# Fitting an antibody to an acidic site on a PapB/FocB regulator

A surface that mixes carboxylates with nonpolar side chains and exposed backbone poses a chemical problem: a binder has to cover the greasy parts without stranding the polar groups. The target here, a PapB/FocB family fimbrial expression transcriptional regulator from Edwardsiella, presented such a surface to an antibody Fv.

Target sequence: MNENRLSDRKHIDRFLYPGKVPIEHFEMLVELSGIRSKRVIMALERYLVGGEKRKTLCETNAVSLSYFSVKLKQLHNCSVLVMKLCPYYDFSLAKNKNDK

Starting Fv: VH: QVQLVQSGAEVKKPGSSVKVSCKASGGTFLNYIFSWVRQAPGQGLEWMGRIMPVLGTANYAQKFQGRVTITADESTSTAYMELSSLRSEDTAVYYCASVPVIRPKGNRADDIWGQGTMVTVSS VL: DIQMTQSPSSLSASVGDRVTITCRASQGVERGLAWYQQKPGKAPKLLIYDASSLQTGVPSRFSGSGSGTDFTFTISSLQPEDIATYYCQQVLYAVRTFGGGTKVEIK

The predicted pose of the binder on its target:
């Protein structure tokens, strides 16, 4: 996939981009995900919130790249699931329609 | 449209504690993060800590770790800051401030501020 | 905690002058940088968030730029009502940090 096609998809916000995740968004996703390891949480935070590189983060936090990738996917899956749940909580539409 | 109203001025003795309240109105309390910032006379702003009521989690500046406790009460839409073991150096105006939890883009800063609470610590 | 070094600590300028204030972070904070104005006896007022985004109702003579560790705040044409102390704040992480402030006066 070339860079131009990737940049044209910026309106698709279901992906967690490095350095682009607000800290509060990250904190809520960690809560939902059930991830408990302080080391991997710290590494994920510096990656998603701070934009630091994966290899450096894993070395600094004593976390394997494979374990980091598993937990990153877990957060991504939580984010996708939250987006799929959003229509069930859209109260702006519920007053005028009896739909879900 | 959230508004923040703080409790009144206090005079305290060294070694005691103070608890300042910050009542939020005009919004949904759980949608906001509440921060506490102080300013000693003639000095700069010092960030003390914050609470995210929806998670019940608080974070503190290292300078205040161990002396400050920030809490929230959803039932009264009120955030609290308690500072213990007061010293004369704690004489300051204490502000609460807020920002929405939901930030669809960019890094946001506190844009709603309480009126400030003067706390004077003197023997 | 991330340290924010703000300079100068004070400055004097004439009405109409361009004013520049800098803020440096001890580690990278991306675009998580805000600028506040504070007048004596008042709560701080947010001017700029996300390094360069102007808060609603703030005059366009105020601007901000930078990312990472180095940030600049500019008043393009200083007005008498701009006499205040200005603060930067990093807002990337949960623990926030203010710069030391810059007092701006009219000479």
């Amino acid at each position: 996939m070339n860079e131009n096609r990737l940049s044209d998809r910026k309106h698709i916000d279901r992906f967690l981009y490095p350095g682009k995740v607000p800290i509060e968004h990250f904190e809520m996703l960690v809560e939902l995900s059930g991830i408990r390891s302080k080391r991997v949480i710290m590494a994920l935070e510096r990656y998603l919130v701070g934009g630091e590189k994966r290899k450096t983060l894993c070395e600094t936090n004593a976390v394997s790249l494979s374990y980091f990738s598993v937990k990153l996917k877990q957060l991504h899956n939580c984010s996708v699931l939250v987006m799929k749940l959003c229509p069930y909580y859209d109260f702006s539409l519920a007053k005028n329609k009896n739909d879900k | 449209q959230v508004q923040l109203v703080q409790s009144g001025a206090e005079v305290k003795k060294p070694g005691s504690s103070v608890k300042v309240s910050c009542k939020a109105s005009g919004g949904t309390f759980l949608n906001y993060i509440f921060s506490w910032v102080r300013q000693a006379p003639g000095q700069g702003l010092e960030w003390m800590g914050r609470i995210m009521p929806v998670l019940g989690t608080a974070n503190y500046a290292q300078k205040f770790q161990g002396r400050v406790t920030i809490t929230a009460d959803e039932s009264t839409s009120t955030a609290y800051m308690e500072l213990s073991s007061l010293r004369s150096e704690d004489t300051a105006v204490y502000y609460c401030a807020s920002v929405p939890v939901i930030r669809p883009k960019g890094n946001r800063a506190d844009d709603i501020w309480g009126q400030g609470t003067m706390v004077t610590v003197s023997s | 905690d991330i340290q924010m070094t703000q300079s100068p600590s004070s400055l004097s300028a004439s009405v109409g002058d361009r004013v520049t204030i800098t803020c440096r972070a001890s580690q990278g904070v991306e675009r998580g940088l805000a600028w506040y104005q504070q007048k004596p006896g008042k709560a701080p007022k947010l001017l700029i968030y996300d390094a360069s985004s102007l808060q609603t109702g703030v005059p366009s003579r105020f601007s901000g730029s930078g990312s990472g560790t180095d940030f600049t705040f500019t008043i393009s044409s200083l007005q008498p009502e701009d006499i205040a102390t200005y603060y930067c704040q990093q807002v990337l992480y949960a623990v926030r940090t203010f710069g030391g402030g810059t007092k701006v006066e009219i000479k």

All structures and binding changes described here were predicted by computation, and none was observed experimentally. Numbering runs sequentially along each chain. Antibody residues are marked VH or VL, and unmarked residues belong to the target.

At the start, VH faced the helical residues Glu24, Glu27, Met28 and Glu31, while VL met Glu24, Glu45, Val49 and Gly50. Each mutant was made from, and compared with, the best design so far, called the parent.

## 1. VH A109G and VL L92I

VH Ala109 in CDR-H3 had no lasting target contact, while VL Leu92 in CDR-L3 rested against Val49. The pair merited a look, as it was predicted to improve binding, and it became the parent. VH Gly109 made no steady contact either, and VL Ile92 still met Val49. Altered branching or loop flexibility may have helped, but the contacts did not explain the gain.

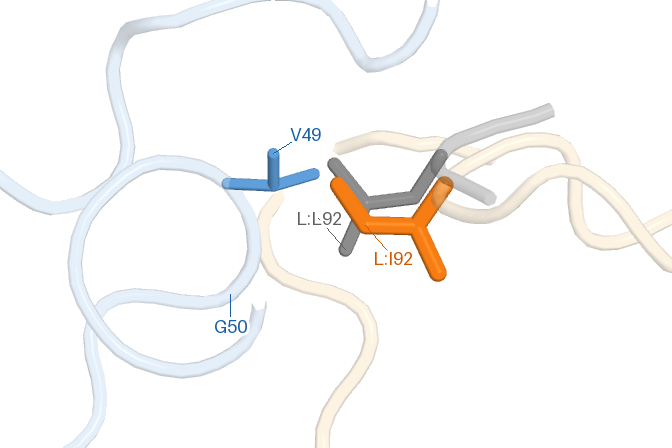
VL L92I is shown near Val49 and Gly50, with the old side chain gray, the new one orange and target residues blue. Each close-up shows one of several predicted models, with close polar atoms joined by dashes; the description keeps to bonds found in a majority of the models.

## 2. VH I33V and M52L

VH Ile33 in CDR-H1 touched Glu24, and VH Met52 in CDR-H2 touched Glu24 and Glu27. This mutant bound better in the model, and both edits were carried forward. The replacements kept the same partners. More compact side chains perhaps fitted the glutamates' methylene groups better, though neither edit was tested alone.

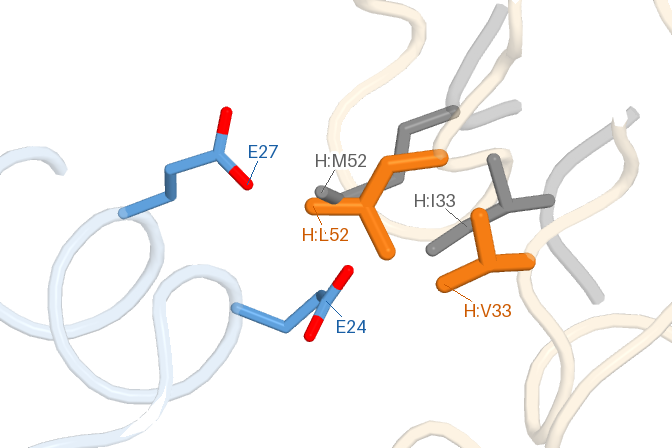
VH M52L and I33V are shown with Glu24 and Glu27.

## 3. VL E30R and I92G

In this parent, VL Glu30 in CDR-L1 lay against Gly19 and formed a salt bridge with Lys20, while VL Ile92 covered Val49. Following these edits, predicted binding was greatly reduced, so the parent stayed. VL Arg30 reached Gly19 and Gly50 without the salt bridge, and VL Gly92 only grazed Ile23 and Val49. Losing both a charge pair and a nonpolar contact was the likely cost.

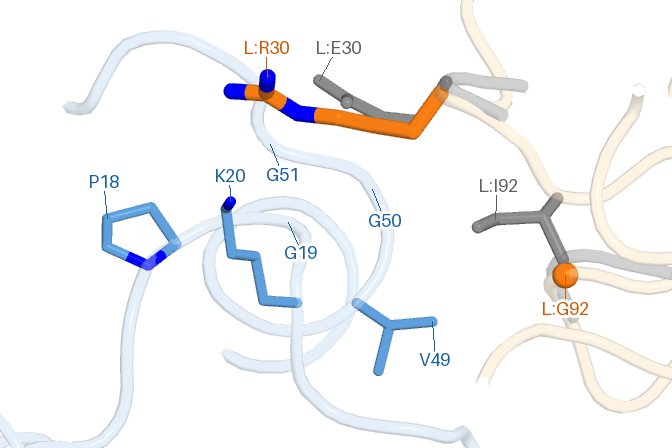
VL E30R and I92G are shown with Pro18, Gly19, Lys20, Val49, Gly50 and Gly51.

## 4. VH G27D and VL I92S

VH Gly27 in CDR-H1 had no stable partner on the target, whereas VL Ile92 sat against Val49. The combination was predicted to impair binding and was dropped. VH Asp27 found no partner, and VL Ser92 merely brushed Ile23 and Val49. As with glycine, a small residue probably left Val49 poorly covered.

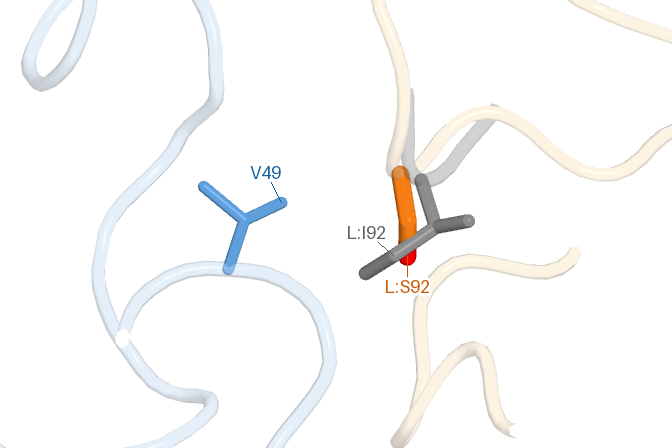
VL I92S is shown beside Val49.

## 5. VH V33I and VL I92L

These edits restored two starting residues, replacing VH Val33 against Glu24 and VL Ile92 against Val49. The mutant bound worse in the prediction and was set aside. Both contacts survived, although VL Glu30 lost touch with Gly19. At least one of the two earlier edits therefore seemed useful, perhaps through a subtle difference in shape.

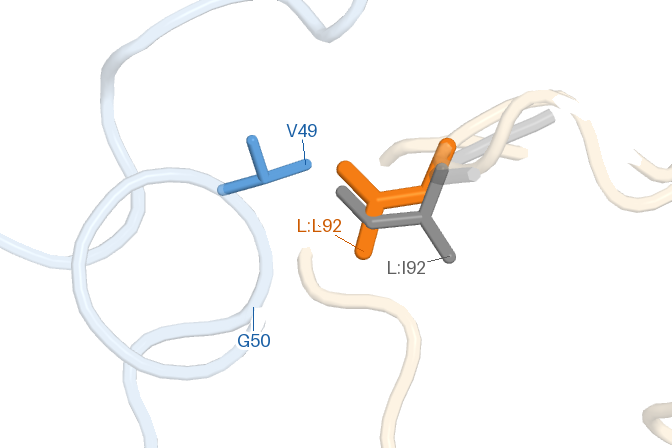
VL I92L is shown with Val49 and Gly50.

## 6. VH V99K and VL E30N

VH Val99 in CDR-H3 made no consistent contact, while VL Glu30 touched Gly19 and paired with Lys20. After these edits, predicted binding was enhanced, and the mutant became the parent.

VH Lys99 formed a salt bridge with Glu24. VL Asn30 gave up Lys20 but hydrogen-bonded to the backbone of Gly19 and Val49 and lay against Gly50. Meanwhile, VH Arg103 and VL Arg96 lost their salt bridges to Glu24, and VH Val101 moved from Met28 to Glu24. A better placed positive charge, an amide suited to exposed backbone, or both could explain the gain.

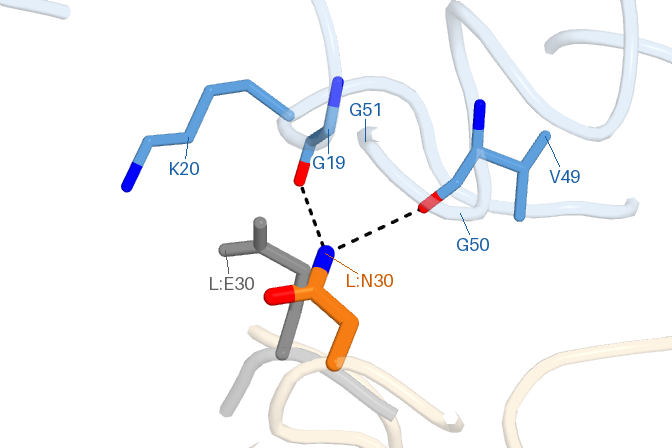
VL E30N is shown with Gly19, Lys20, Val49, Gly50 and Gly51.

## 7. VL Y93K and R96T

In CDR-L3, VL Tyr93 spanned Glu45, Val49 and Gly50, while VL Arg96 now only skimmed Glu24. The pair impaired modelled binding and was not kept. VL Lys93 formed a salt bridge with Glu45 but left Val49 and Gly50. VL Thr96 had no steady contact, and VH Leu52 lost Glu24. An exposed charge pair may have been a poor substitute for a broad aromatic face.

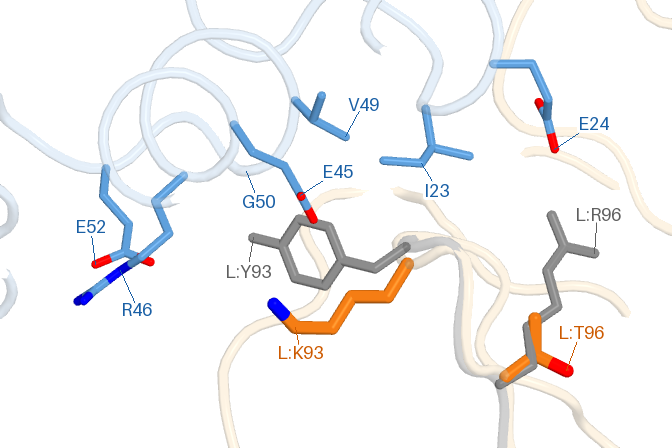
VL Y93K and R96T are shown with Ile23, Glu24, Glu45, Arg46, Val49, Gly50 and Glu52.

## 8. VH R50L and VL Y93L

VH Arg50 in CDR-H2 held a salt bridge with Glu27, and VL Tyr93 covered Glu45, Val49 and Gly50. This mutant was predicted to bind far worse, leaving the parent in place. VH Leu50 made no lasting contact, and VL Leu93 scarcely reached Ile23 and Glu45. VH Leu52 also lost Glu27, and VL Asn30 lost its bond to Val49. VL Arg96 paired with Glu24 again, which apparently could not offset losses on both chains.

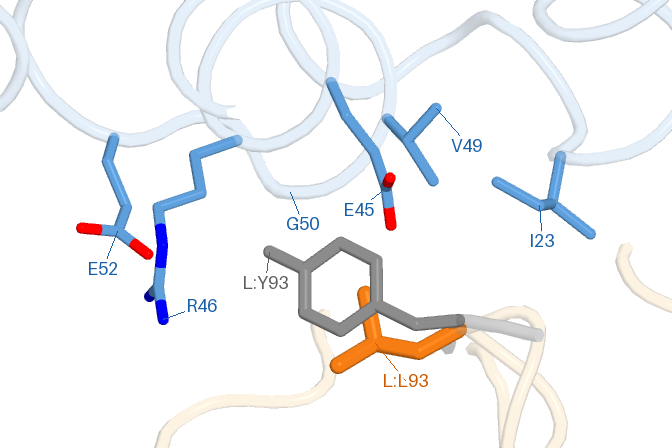
VL Y93L is shown with Ile23, Glu45, Arg46, Val49, Gly50 and Glu52.

## 9. VL I92W and Y93R

VL Ile92 and VL Tyr93 shared Val49, with the tyrosine also touching Glu45 and Gly50. With these edits, computed binding fell sharply, and the mutant was discarded. VL Trp92 contacted Gly19, Val49 and Gly50 and hydrogen-bonded to the Val49 backbone. VL Arg93 paired with Glu45, and VL Arg96 with Glu24. However, the Fv shifted on the target, and VL Asn30 lost its Val49 bond. The bulky indole may have disturbed a fit already weakened by removing the tyrosine.

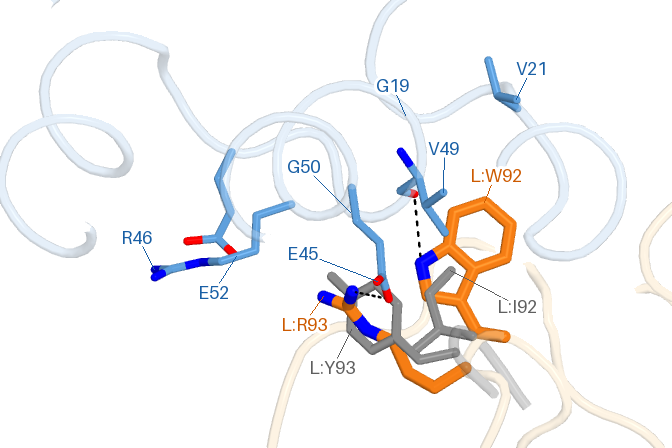
VL Y93R and I92W are shown with Gly19, Val21, Glu45, Arg46, Val49, Gly50 and Glu52.

## 10. VH K99S and VL N30Q

VH Lys99 paired with Glu24, while VL Asn30 bonded to the Gly19 and Val49 backbone and touched Gly50. These edits were expected to weaken binding and were not retained. VH Ser99 had no steady contact, and VL Arg96 took up Glu24. VL Gln30 still touched Gly50 but now bonded to its backbone instead. The lost lysine, the longer amide, or both probably accounted for the decline.

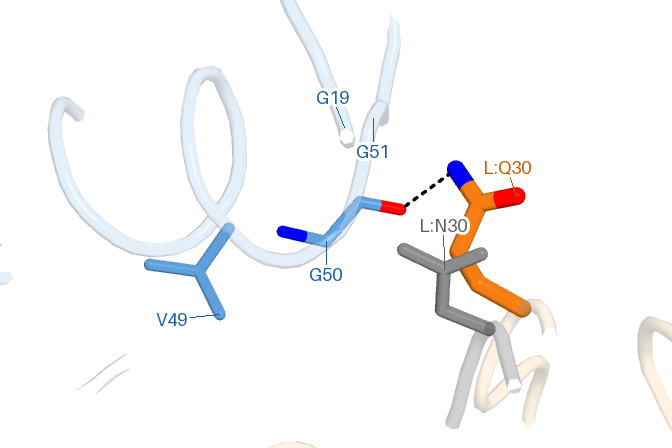
VL N30Q is shown with Gly19, Val49, Gly50 and Gly51.

## 11. VH V101Y and VL Y93K

VH Val101 in CDR-H3 leaned on Glu24, and VL Tyr93 lay across Glu45, Val49 and Gly50. The mutant bound worse in the model, so the parent remained. VH Tyr101 reached both Glu24 and Met28, and VL Arg96 paired with Glu24. VL Lys93 again kept only Glu45, through a salt bridge. Removal of that tyrosine, shared with mutant 7, was the likelier cause.

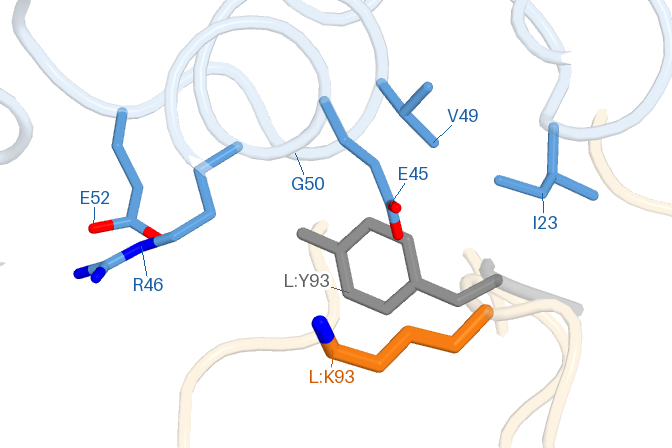
VL Y93K is shown with Ile23, Glu45, Arg46, Val49, Gly50 and Glu52.

## 12. VH V33H and VL A94I

VH Val33 touched Glu24, while VL Ala94 in CDR-L3 lightly brushed Ile23 and Glu27. Following these edits, predicted binding was essentially unaltered, and the parent was kept. VH His33 maintained the Glu24 contact, VL Ile94 settled against Ile23 and Glu27, and VL Arg96 paired with Glu24. Either both positions were tolerant or opposing effects cancelled.

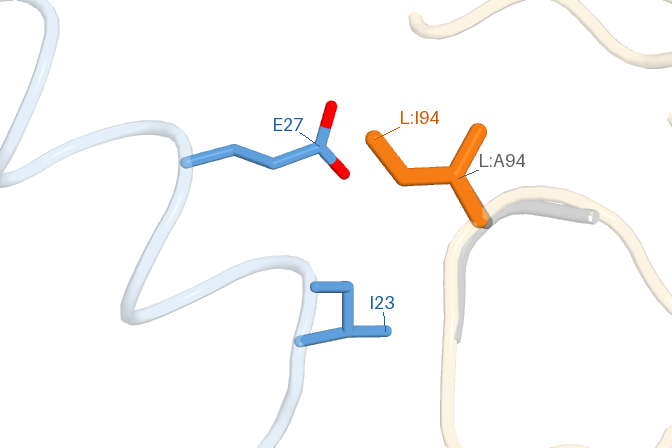
VL A94I is shown with Ile23 and Glu27.

## 13. VH L55F and P104L

VH Leu55 in CDR-H2 nestled against Glu27, Met28 and Glu31, while VH Pro104 in CDR-H3 hardly touched Pro22. The pair was computed to impair binding and was dropped. VH Phe55 kept Met28 and Glu31 but lost Glu27, and VH Leu104 remained peripheral. VH Leu52 lost Glu24, although VH Val101 gained Met28 and VL Arg96 paired with Glu24. A flat ring may have fitted this helix less well, and replacing proline may have loosened the loop.

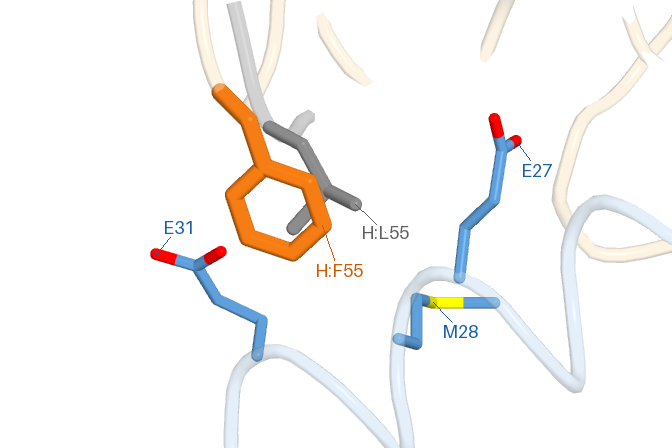
VH L55F is shown with Glu27, Met28 and Glu31.

## 14. VH T57H and VL R96N

VH Thr57 in CDR-H2 grazed Glu27, as VL Arg96 did Glu24. This mutant was predicted to bind about as well and did not replace the parent. VH His57 brushed Glu31, VL Asn96 had no steady contact, and VH Arg50 gained a salt bridge with Glu24. VL Arg96 thus looked dispensable, perhaps because other positive residues could serve that glutamate.

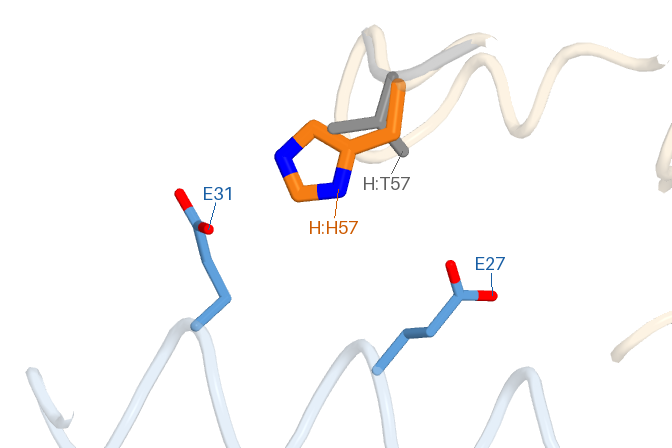
VH T57H is shown with Glu27 and Glu31.

## 15. VL I92M and R96K

VL Ile92 rested against Val49, and VL Arg96 only just reached Glu24. After these edits, modelled binding was reduced, and the parent stayed. VL Lys96 skimmed Ile23. VL Met92 touched Val49 and Gly50, while VL Asn30 lost both its Val49 bond and its Gly50 contact. Like tryptophan, the longer methionine seemed to intrude on the asparagine's space.

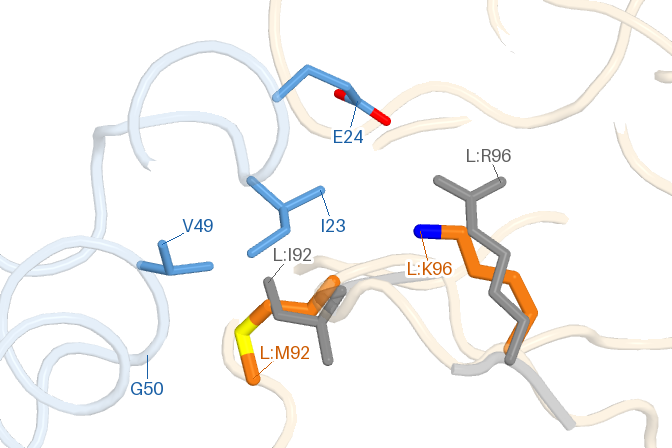
VL I92M and R96K are shown with Ile23, Glu24, Val49 and Gly50.

## 16. VH L52F and L55Y

VH Leu52 touched Glu24 and Glu27, and VH Leu55 touched Glu27, Met28 and Glu31. The pair was predicted to impair binding and was not adopted. VH Phe52 met Glu24 and Met28, while VH Tyr55 met Met28 and Glu31. Both had left Glu27, suggesting again that rings followed this helix less closely than leucines did.

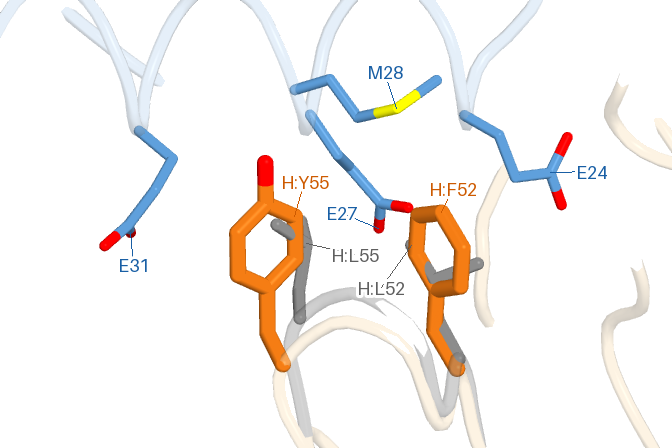
VH L55Y and L52F are shown with Glu24, Glu27, Met28 and Glu31.

## What the predictions favor at this site

The best design was mutant 6, which carried VH I33V, M52L, V99K and A109G with VL E30N and L92I. It was predicted to bind far better than the starting Fv, and its interface was modelled with confidence.

Final Fv: VH: QVQLVQSGAEVKKPGSSVKVSCKASGGTFLNYVFSWVRQAPGQGLEWMGRILPVLGTANYAQKFQGRVTITADESTSTAYMELSSLRSEDTAVYYCASKPVIRPKGNRGDDIWGQGTMVTVSS VL: DIQMTQSPSSLSASVGDRVTITCRASQGVNRGLAWYQQKPGKAPKLLIYDASSLQTGVPSRFSGSGSGTDFTFTISSLQPEDIATYYCQQVIYAVRTFGGGTKVEIK

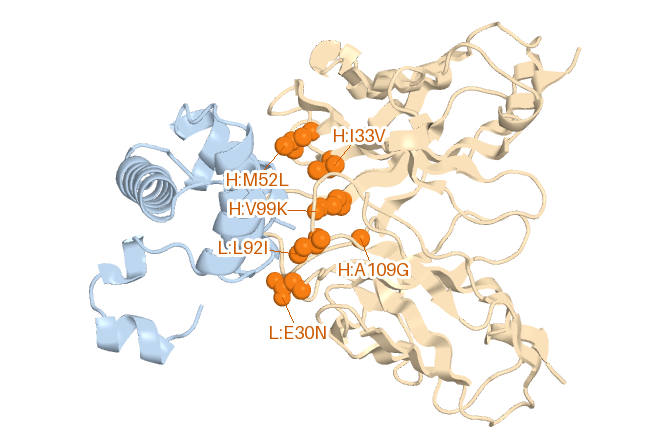
The final complex is shown with the target pale blue, the Fv pale orange and side chains that differ from the start as orange spheres.

Because edits came in pairs, preferences at single positions remained inferences. On the acidic helix, the predictions favored positive side chains, with VH Lys99 at Glu24 and VH Arg50 at Glu27. Compact aliphatic residues surrounded them: VH Val33 and Val101 against Glu24, and VH Leu52 and Leu55 along the stretch from Glu24 to Glu31.

Around Val49, they favored a short amide at VL 30 for the exposed backbone, isoleucine at VL 92, and tyrosine at VL 93 to span Glu45, Val49 and Gly50. They argued against tiny or long residues at VL 92, aromatic rings in place of the CDR-H2 leucines, removal of the VH 50 or 99 charge, and trading VL Tyr93 for leucine or a salt bridge.